# A nanobody against an Evtepia gabavorous sporulation protein

The target, a sporulation protein from Evtepia gabavorous or possibly one domain of it: MKLILQSTLRSLGITEKYAGFSLAVTAISLCFERPSRLRSVTKEVYWETAELHGCNRSDVERNIRTVIHHAWKVNRPGLQALSEYPLLAPPSVSDFLQIMVSHLKKAMLPIQGTNAG

The starting nanobody (VHH), 124 residues long: QVQLVESGGGLVQPGGSLRLSCAASGFTVELLSVAWFRQAPGKEREGVSWLNADTDSTTYVDSVKDRFTISRHNANNTVYLQMNMLKPEDTAIYYCAAAGIYRNDLNEETARYWGQGTQVTVSS

This is the structural model for those sequences.
């Protein structure tokens, strides 16, 4: 999972240079582990991410939003390709987390003979 | 939400070996920096071994270097401490502790999650 997640983020132009890279890795992984966290992103995702990193809760959403906007600017087609729906604007942090979780689920499914997910 | 459970402690003779397990739940060990601590009777809890989740590098205190090996096994979401050539002074309660992937210098203040500990007794 870690390698696929980091590789996908790098392909969008989201690299280790951004504080939001490490925060996005953690936040996406929390949602992948338990997708119901997406129902209450502030408490179930941002606060837990801040705890894991030892940083302020206010920094989590802001830094992830920054890297989403960067990805939109430098690789909008790549970001669109990950989404099941047309993107008319940079996605919200919550929508981006959902897009990434859905991508990881597809990328980690067994090839051939699996149920359509 | 992250929970750590240690196991594998017990009574062993000097020179023997034990493997401790730290099973994680609620988050992947692939993204956790993990450390082993120990507390001997009447002493303060001290760090023993560290696994950096970002670089996969490992660190040991001098007293256990070349005898103890920390490792991560992603398939069962577990971190191990292999303890060889055990000495009576290794007798302690062993704890695993963790924080996020980029928190590299785990100590009593920076570790965010702790197990309940497992007893290791080295006695003839």
């Amino acid at each position: 999972m870690k390698l696929i997640l980091q590789s996908t983020l790098r392909s969008l132009g989201i690299t280790e240079k951004y504080a939001g890279f490490s925060l996005a890795v953690t936040a996406i992984s929390l949602c992948f582990e338990r997708p119901s966290r997406l129902r209450s992103v502030t408490k179930e995702v941002y606060w837990e991410t801040a705890e894991l990193h030892g940083c302020n809760r206010s920094d989590v959403e802001r830094n992830i939003r920054t890297v989403i906007h960067h990805a939109w600017k430098v690789n909008r087609p790549g970001l669109q390709a990950l989404s099941e729906y047309p993107l008319l604007a940079p996605p919200s942090v919550s929508d981006f987390l959902q897009i990434m979780v859905s991508h990881l689920k597809k990328a980690m499914l067994p090839i051939q003979g699996t149920n359509a997910g | 939400q992250v929970q750590l459970v240690e196991s594998g402690g017990g009574l062993v003779q000097p020179g023997g070996s034990l493997r401790l397990s730290c099973a994680a739940s609620g988050f992947t060990v692939e993204l956790l920096s993990v450390a082993w601590f120990r507390q001997a009777p009447g002493k303060e809890r001290e760090g023993v071994s560290w696994l950096n989740a970002d670089t996969d590098s490992t660190t040991y205190v001098d007293s256990v270097k070349d005898r103890f090996t920390i490792s991560r096994h992603n398939a069962n979401n577990t971190v191990y401490l292999q303890m060889n050539m055990l000495k009576p002074e290794d007798t302690a309660i062993y704890y695993c502790a963790a924080a996020g992937i980029y928190r590299n210098d785990l100590n009593e203040e920076t570790a965010r999650y702790w197990g309940q500990g497992t007893q290791v007794t080295v006695s003839s």

The site is mostly helical. The nanobody's CDR1 loop lies against target Lys2 and the helix bearing target Val25 to Leu30. CDR2 also reaches target Lys2, while CDR3 meets target Ser22 and the stretch from target Glu48 to His53.

All structures and binding outcomes here are computed, and none has been tested experimentally. Numbering is sequential along each chain, and residues belong to the nanobody unless marked as the target's. Each round is compared with the current lead, initially the starting design.

## Round 1: Glu30Gln

Going by predicted binding, would you regret ordering Glu30Gln?

Probably; predicted binding gets worse. Glu30 in CDR1 rests against target Lys2 and hydrogen-bonds to its backbone. Glutamine is similar in shape but uncharged, and the variant has no reliable docked position. Negative charge may be useful beside this lysine.

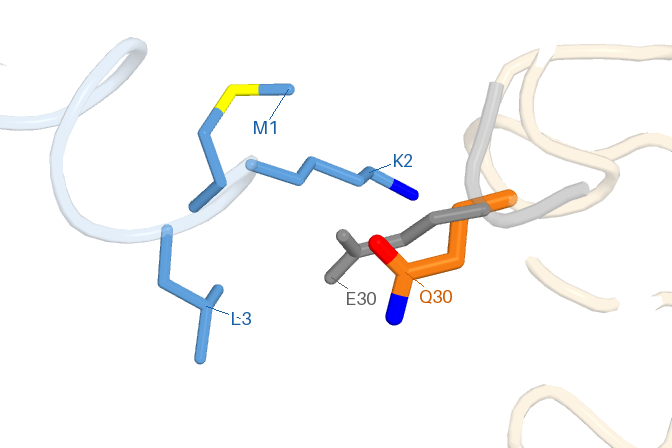
Glu30Gln beside target Met1, Lys2 and Leu3, with the old side chain gray, the new one orange and target residues blue. The close-ups each come from a single predicted structure, whose polar contacts are dashed; the text goes by what most predictions agree on, which may be fewer bonds.

## Round 2: Phe27Ile + Leu31Ser + Tyr113His

Is Phe27Ile + Leu31Ser + Tyr113His neutral for predicted binding?

No, it is predicted to be detrimental. In CDR1, Phe27 covers target Thr26, Ser29, Leu30 and Leu52, and Leu31 touches target Lys2 and Val25. Tyr113 in CDR3 leans on target Leu52 and hydrogen-bonds to target Glu48. With all three smaller, the docking becomes uncertain. Lost nonpolar surface is a plausible cause, but no single change can be blamed.

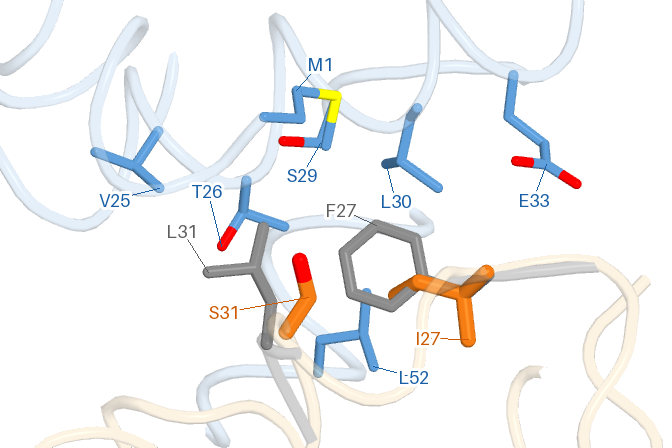
Phe27Ile and Leu31Ser laid onto the earlier pose, near target Val25, Thr26, Leu30 and Leu52.

## Round 3: Leu32Val

Is Leu32Val a predicted improvement over the current lead?

No, it is a step backward in predicted binding. Leu32 in CDR1 only grazes target Leu52, yet the shorter, branched valine leaves no dependable complex. So faint a contact does not explain this; leucine may help shape the loop.

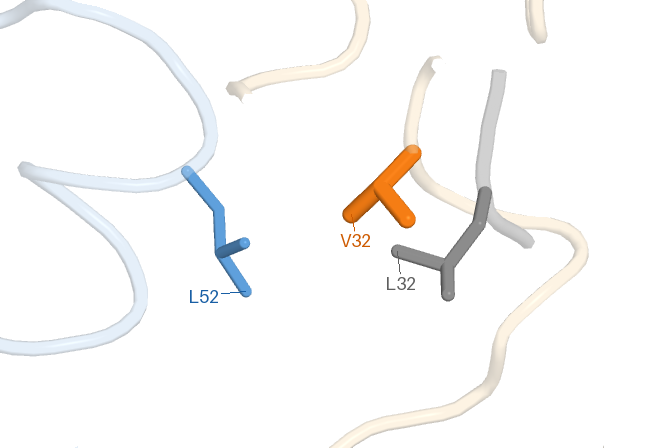
Leu32Val beside target Leu52.

## Round 4: Glu30Ser

If Glu30Ser were made, would predicted binding suffer?

Yes, it is expected to suffer. Serine has neither the reach nor the charge that glutamate brings to target Lys2, and the binder cannot be placed reliably. Since the longer glutamine also falls short, length alone seems an unlikely explanation.

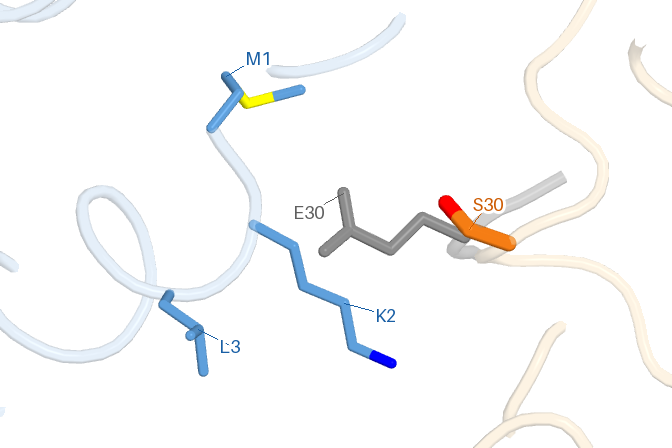
Glu30Ser beside target Met1, Lys2 and Leu3.

## Round 5: Gly100Tyr

Does Gly100Tyr improve predicted binding, or is it a liability?

It is a predicted liability. Gly100 in CDR3 forms a backbone-to-backbone hydrogen bond with target Leu52. With tyrosine, no clear binding arrangement emerges, perhaps because such a close approach leaves no room for a ring.

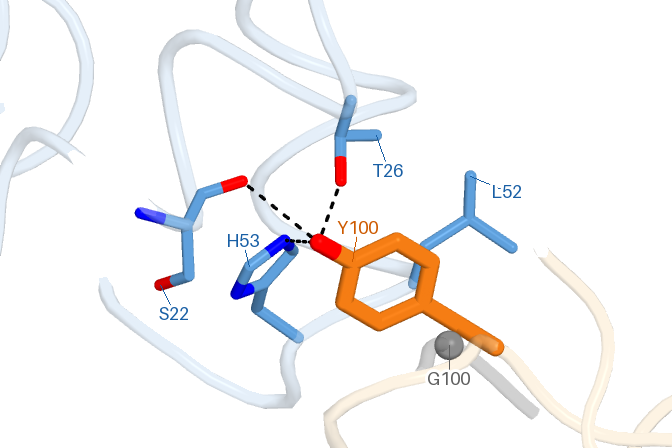
Gly100Tyr near target Ser22, Thr26, Leu52 and His53.

## Round 6: Glu30His + Gly100Trp + Arg112Tyr

Would the predictions make you regret ordering Glu30His + Gly100Trp + Arg112Tyr?

Probably; modelled binding declines. These changes remove the acid beside target Lys2, put a large ring where Gly100 meets target Leu52, and give up the salt bridge from Arg112 in CDR3 to target Glu51. The docking is unresolved, and any of the three could contribute.

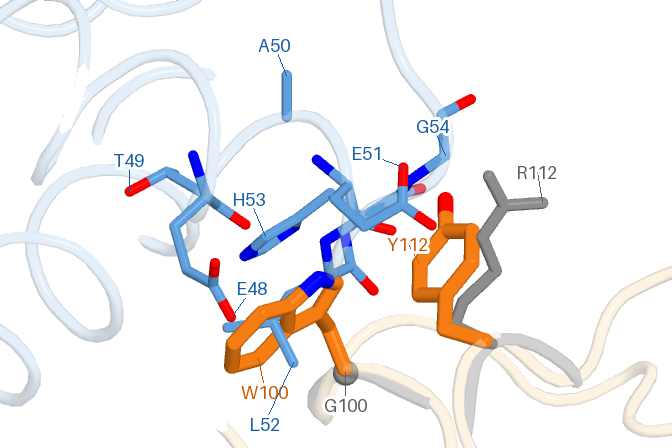
Gly100Trp and Arg112Tyr laid onto the earlier pose, near target Glu48 through Gly54.

## Round 7: Ile101His

Is Ile101His a neutral change as far as predicted binding goes?

No, it is predicted to be beneficial, and the variant becomes the current lead. Ile101 in CDR3 merely brushes target Lys2, whereas His101 hydrogen-bonds through its backbone to target Ser22. Because that bond uses the main chain, histidine may help by letting the loop settle differently. The side chain of Glu30 loses its bond to the backbone of target Lys2, so that bond appears dispensable.

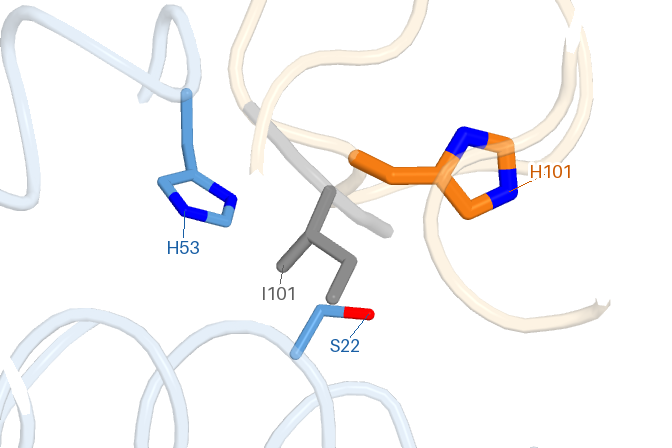
Ile101His near target Ser22 and His53, with the old binder laid onto the new pose.

## Round 8: Ala53Gly

Is Ala53Gly expected to bind better than the current lead?

No, it is a large predicted step backward. Ala53 in CDR2 hydrogen-bonds through its backbone to target Lys2. Glycine has the same backbone groups, yet the variant finds no trustworthy position on the target. Its extra flexibility may unsettle the loop in this particular design.

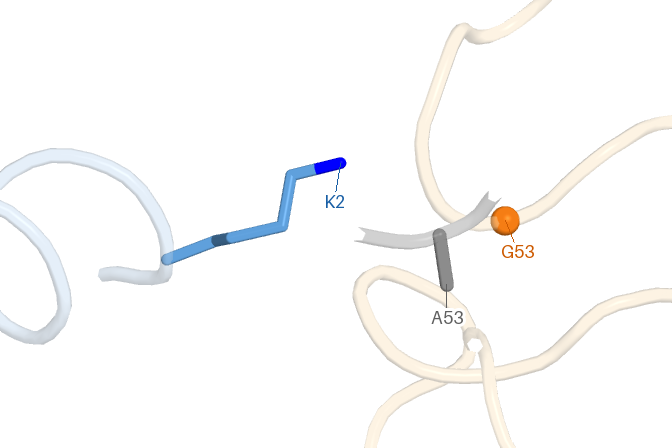
Ala53Gly beside target Lys2.

## Round 9: Ala99Glu + Gly100Asp + Tyr102Trp

If Ala99Glu + Gly100Asp + Tyr102Trp were made, would modelled binding suffer?

Yes, it is predicted to suffer badly. In the current lead's CDR3, Ala99 skims target Leu52 and Gly100 bonds to the backbones of target Leu52 and nearby atoms of target His53. Tyr102 nestles among target Ala19, Leu23, His53 and Cys55 and hydrogen-bonds to target Asn63. The variant has no convincing docked form. Two acids beside a leucine could be costly, as could a larger ring lacking tyrosine's hydroxyl, but their effects cannot be separated.

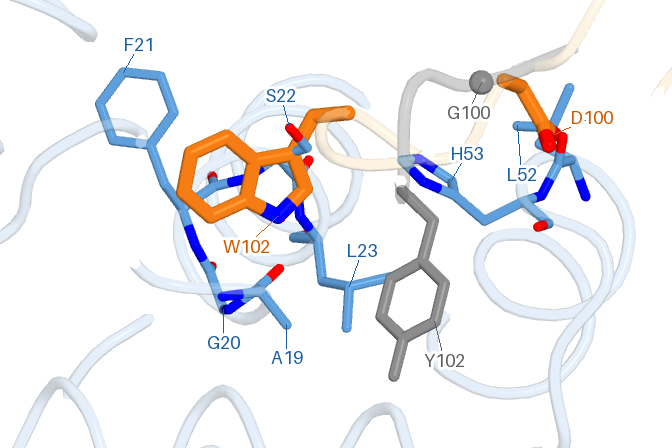
Tyr102Trp and Gly100Asp laid onto the earlier pose, near target Ala19 through Leu23, Leu52 and His53.

## Round 10: Glu30Leu

Does Glu30Leu help predicted binding, or is it a liability?

It is a major predicted liability. Glu30 now lies against target Lys2 and bonds to it through its own backbone. Leucine could in principle do both, but the complex becomes uncertain. Every replacement so far removes the negative charge, which suggests an electrostatic role even without a salt bridge.

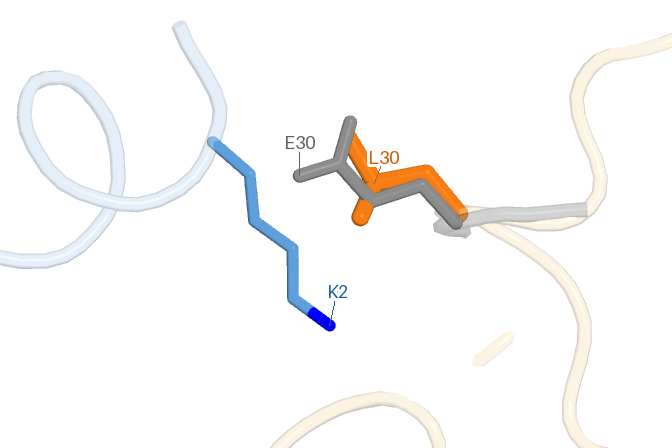
Glu30Leu laid onto the earlier pose, beside target Lys2.

## Round 11: Asp54Trp + Asn107Ser + Tyr113Lys

On predicted binding, is Asp54Trp + Asn107Ser + Tyr113Lys an order you would regret?

No, predicted binding improves greatly, and this becomes the current lead. Asp54 in CDR2 touches target Phe21 and hydrogen-bonds to target Ser22, while Trp54 lies across target Ser22 and Val25. In CDR3, position 107 has no lasting target contact either way, and Lys113 leans on target Leu52 as tyrosine does.

Elsewhere, framework Val2 gains contact with target Leu52 and a backbone hydrogen bond to target Glu48. The backbone of Thr28 in CDR1 bonds to target Glu33, and Tyr102 leaves target His53. Tryptophan plausibly suits the partly nonpolar helix face, and lysine the nearby target glutamates, but the credit belongs to the three changes together.

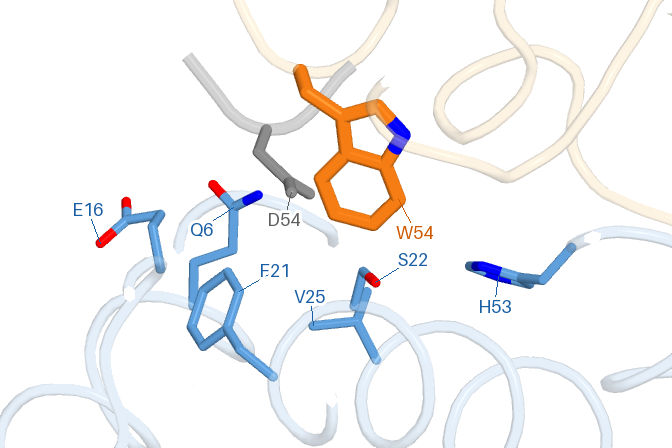
Asp54Trp near target Gln6, Phe21, Ser22 and Val25.

## Round 12: Leu31Trp

Is Leu31Trp neutral for modelled binding?

No, it is predicted to be detrimental. Tryptophan keeps leucine's contacts with target Lys2 and Val25, reaches target Leu5 and Gln6, and hydrogen-bonds to target Ser29. However, Thr28 loses its bond to target Glu33, and Arg112 its salt bridge to target Glu51. The bulky ring may gain local contact at the expense of the wider fit.

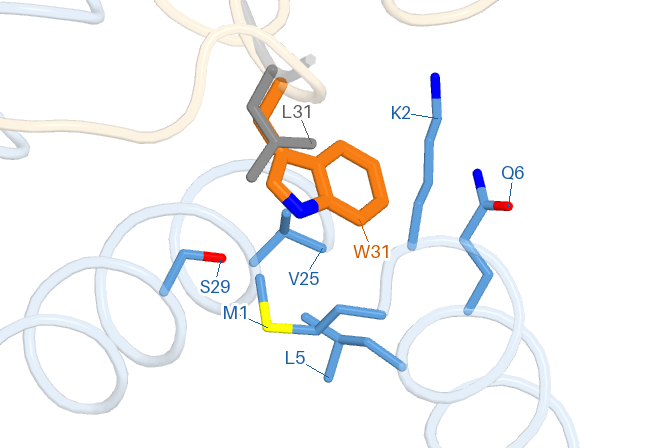
Leu31Trp among target Lys2, Leu5, Gln6, Val25 and Ser29.

## Round 13: Gly100Ala

Is Gly100Ala an improvement over the current lead in predicted binding?

No, it is predicted to be about on par, so Gly100 stays. Alanine keeps the backbone bond to target Leu52 and presses against target Leu52 and His53, but lacks glycine's bond to the latter. Glu30 regains its bond to the backbone of target Lys2, while the Arg112 salt bridge disappears. There seems to be room here for a methyl group, though no net benefit.

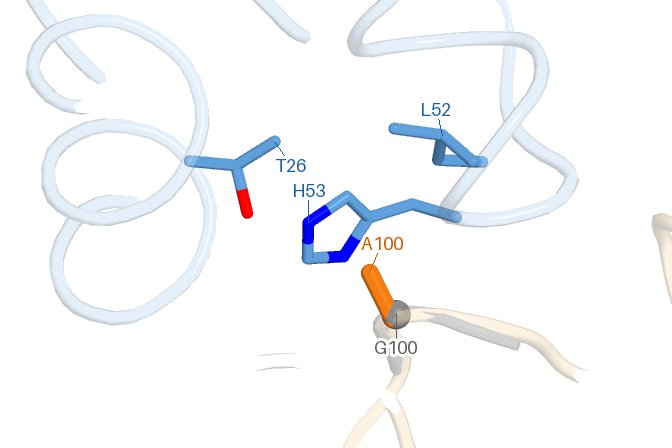
Gly100Ala near target Thr26, Leu52 and His53.

## Round 14: Phe27Tyr

If Phe27Tyr were made, would predicted binding suffer?

Yes, it is expected to suffer. Tyrosine still covers target Thr26, Leu30 and Leu52 and adds a hydrogen bond to target Thr26, but loses touch with target Ser29. The links from Val2 to target Glu48, Thr28 to target Glu33 and Arg112 to target Glu51 also vanish. Accommodating a hydroxyl on this largely nonpolar patch may shift the binder.

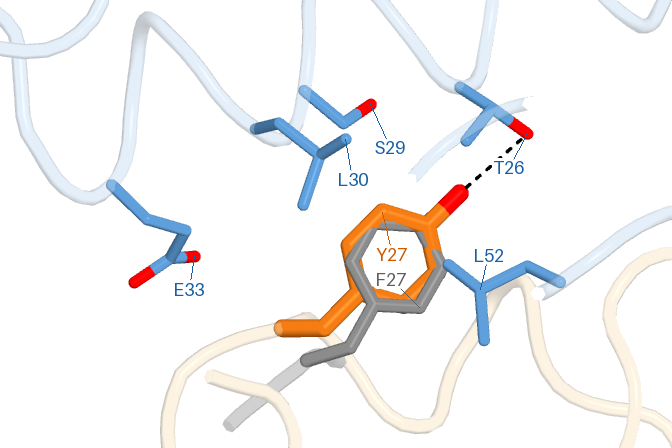
Phe27Tyr near target Thr26, Ser29, Leu30, Glu33 and Leu52.

## Round 15: Leu32Trp

Does Leu32Trp improve predicted binding, or is it a liability?

It is a severe predicted liability. Leucine has only marginal contact with target Leu52, and enlarging it leaves the binder without a credible placement. With both valine and tryptophan faring worse, leucine's particular shape may support CDR1.

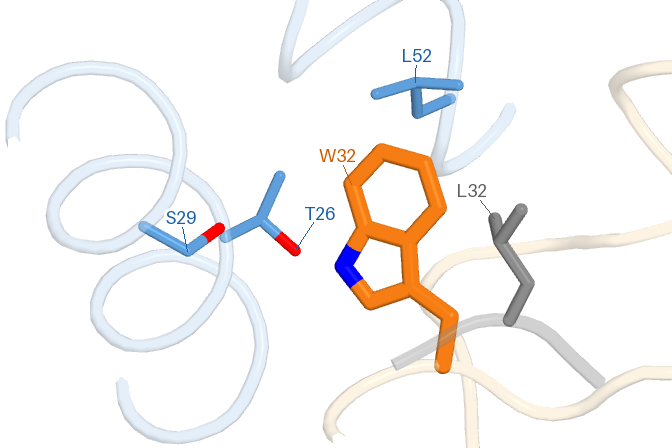
Leu32Trp near target Thr26, Ser29 and Leu52.

## Round 16: Leu32Tyr + Ala53Lys + Arg112Trp

Judging by the predictions, would you regret ordering Leu32Tyr + Ala53Lys + Arg112Trp?

Very likely; predicted binding gets much worse. Tyr32 adds bulk near target Leu52, and Lys53 puts a positive charge where alanine's backbone bonds to target Lys2. Trp112 replaces an arginine that pairs with target Glu51, bonds to its backbone and touches target Leu52 and Gly54. No reliable complex results. Crowding, repulsion and lost pairing are all possible causes.

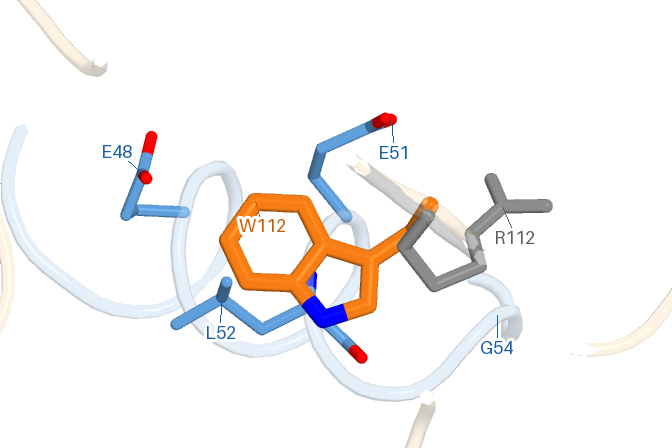
Arg112Trp laid onto the earlier pose, near target Glu48, Glu51, Leu52 and Gly54.

## Round 17: Glu108Pro

Is Glu108Pro a neutral change as far as predicted binding goes?

No, it is predicted to be beneficial, and it joins the current lead. Neither residue at this CDR3 position keeps contact with the target, so the effect is presumably indirect, perhaps from proline stiffening the loop. Trp54 gains a backbone bond to target Gln6, Tyr102 reaches target Val25, and Arg112 settles against target His53. Trp54 leaves target Ser22, and the Arg112 salt bridge is lost, so that bridge looks inessential.

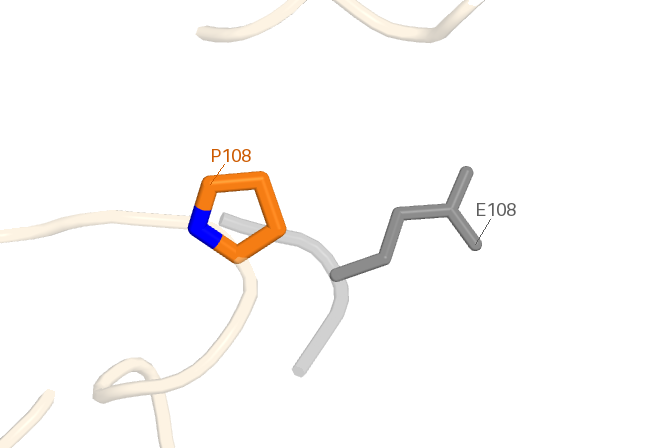
Glu108Pro, with no target residue close enough to be drawn.

## Round 18: Ala53Gly

Is Ala53Gly a predicted improvement over the current lead?

Yes, predicted binding improves, and the change is kept. Gly53 retains alanine's backbone bond to target Lys2, and the backbone of Glu30 gains one to the same residue. The same change is a large setback in round 8, before Trp54, Ser107, Pro108 and Lys113 arrive. Neighboring Trp54 may now anchor the loop enough for flexibility to help, though no variant isolates this.

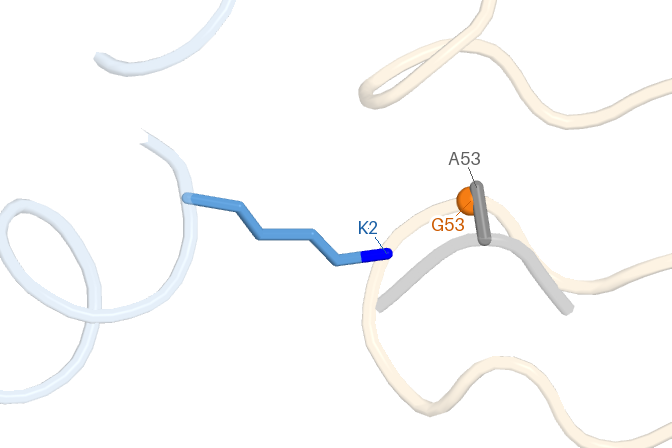
Ala53Gly beside target Lys2.

## The resulting design

The best design overall carries Ala53Gly + Asp54Trp + Ile101His + Asn107Ser + Glu108Pro + Tyr113Lys: QVQLVESGGGLVQPGGSLRLSCAASGFTVELLSVAWFRQAPGKEREGVSWLNGWTDSTTYVDSVKDRFTISRHNANNTVYLQMNMLKPEDTAIYYCAAAGHYRNDLSPETARKWGQGTQVTVSS

Its interface is modelled with confidence, and its predicted binding is far better than the starting design's.

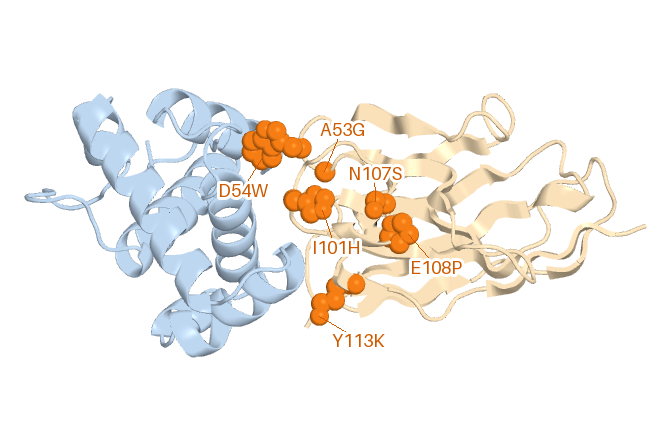
The whole final complex, with the target pale blue, the binder pale orange and side chains that differ from the start as orange spheres.

## What this target wants from a binder

Around target Lys2, the predictions favor acidic side chains and close backbone contact. Glu30 lies against it, Asp56 forms a salt bridge, and the backbones of Glu30, Gly53 and Trp54 hydrogen-bond to it. Glycine at 53 is favored only in the later background.

Along the helices, they favor well-fitted hydrophobic groups: Phe27 on target Thr26, Ser29 and Leu30, Leu31 on target Met1, Lys2 and Val25, Trp54 on target Leu5, Gln6, Phe21 and Val25, and Tyr102 on target Phe21, Ser22 and Val25.

Near target Leu52, they favor glycine or alanine at 100 for the backbone bond, with Val2 and Arg112 alongside and Lys113 pairing with target Glu51. The backbones of Gln1 and Val2 hold target Glu48, and that of Thr28 holds target Glu33. Leu32, His101 and Pro108 are favored too, possibly for shaping the loops.

The predictions weigh against removing the charge at 30, adding a hydroxyl at 27, putting large rings at 31 or 100, and resizing Leu32. Extra contact at one position is a poor trade when the rest of the modelled interface loosens.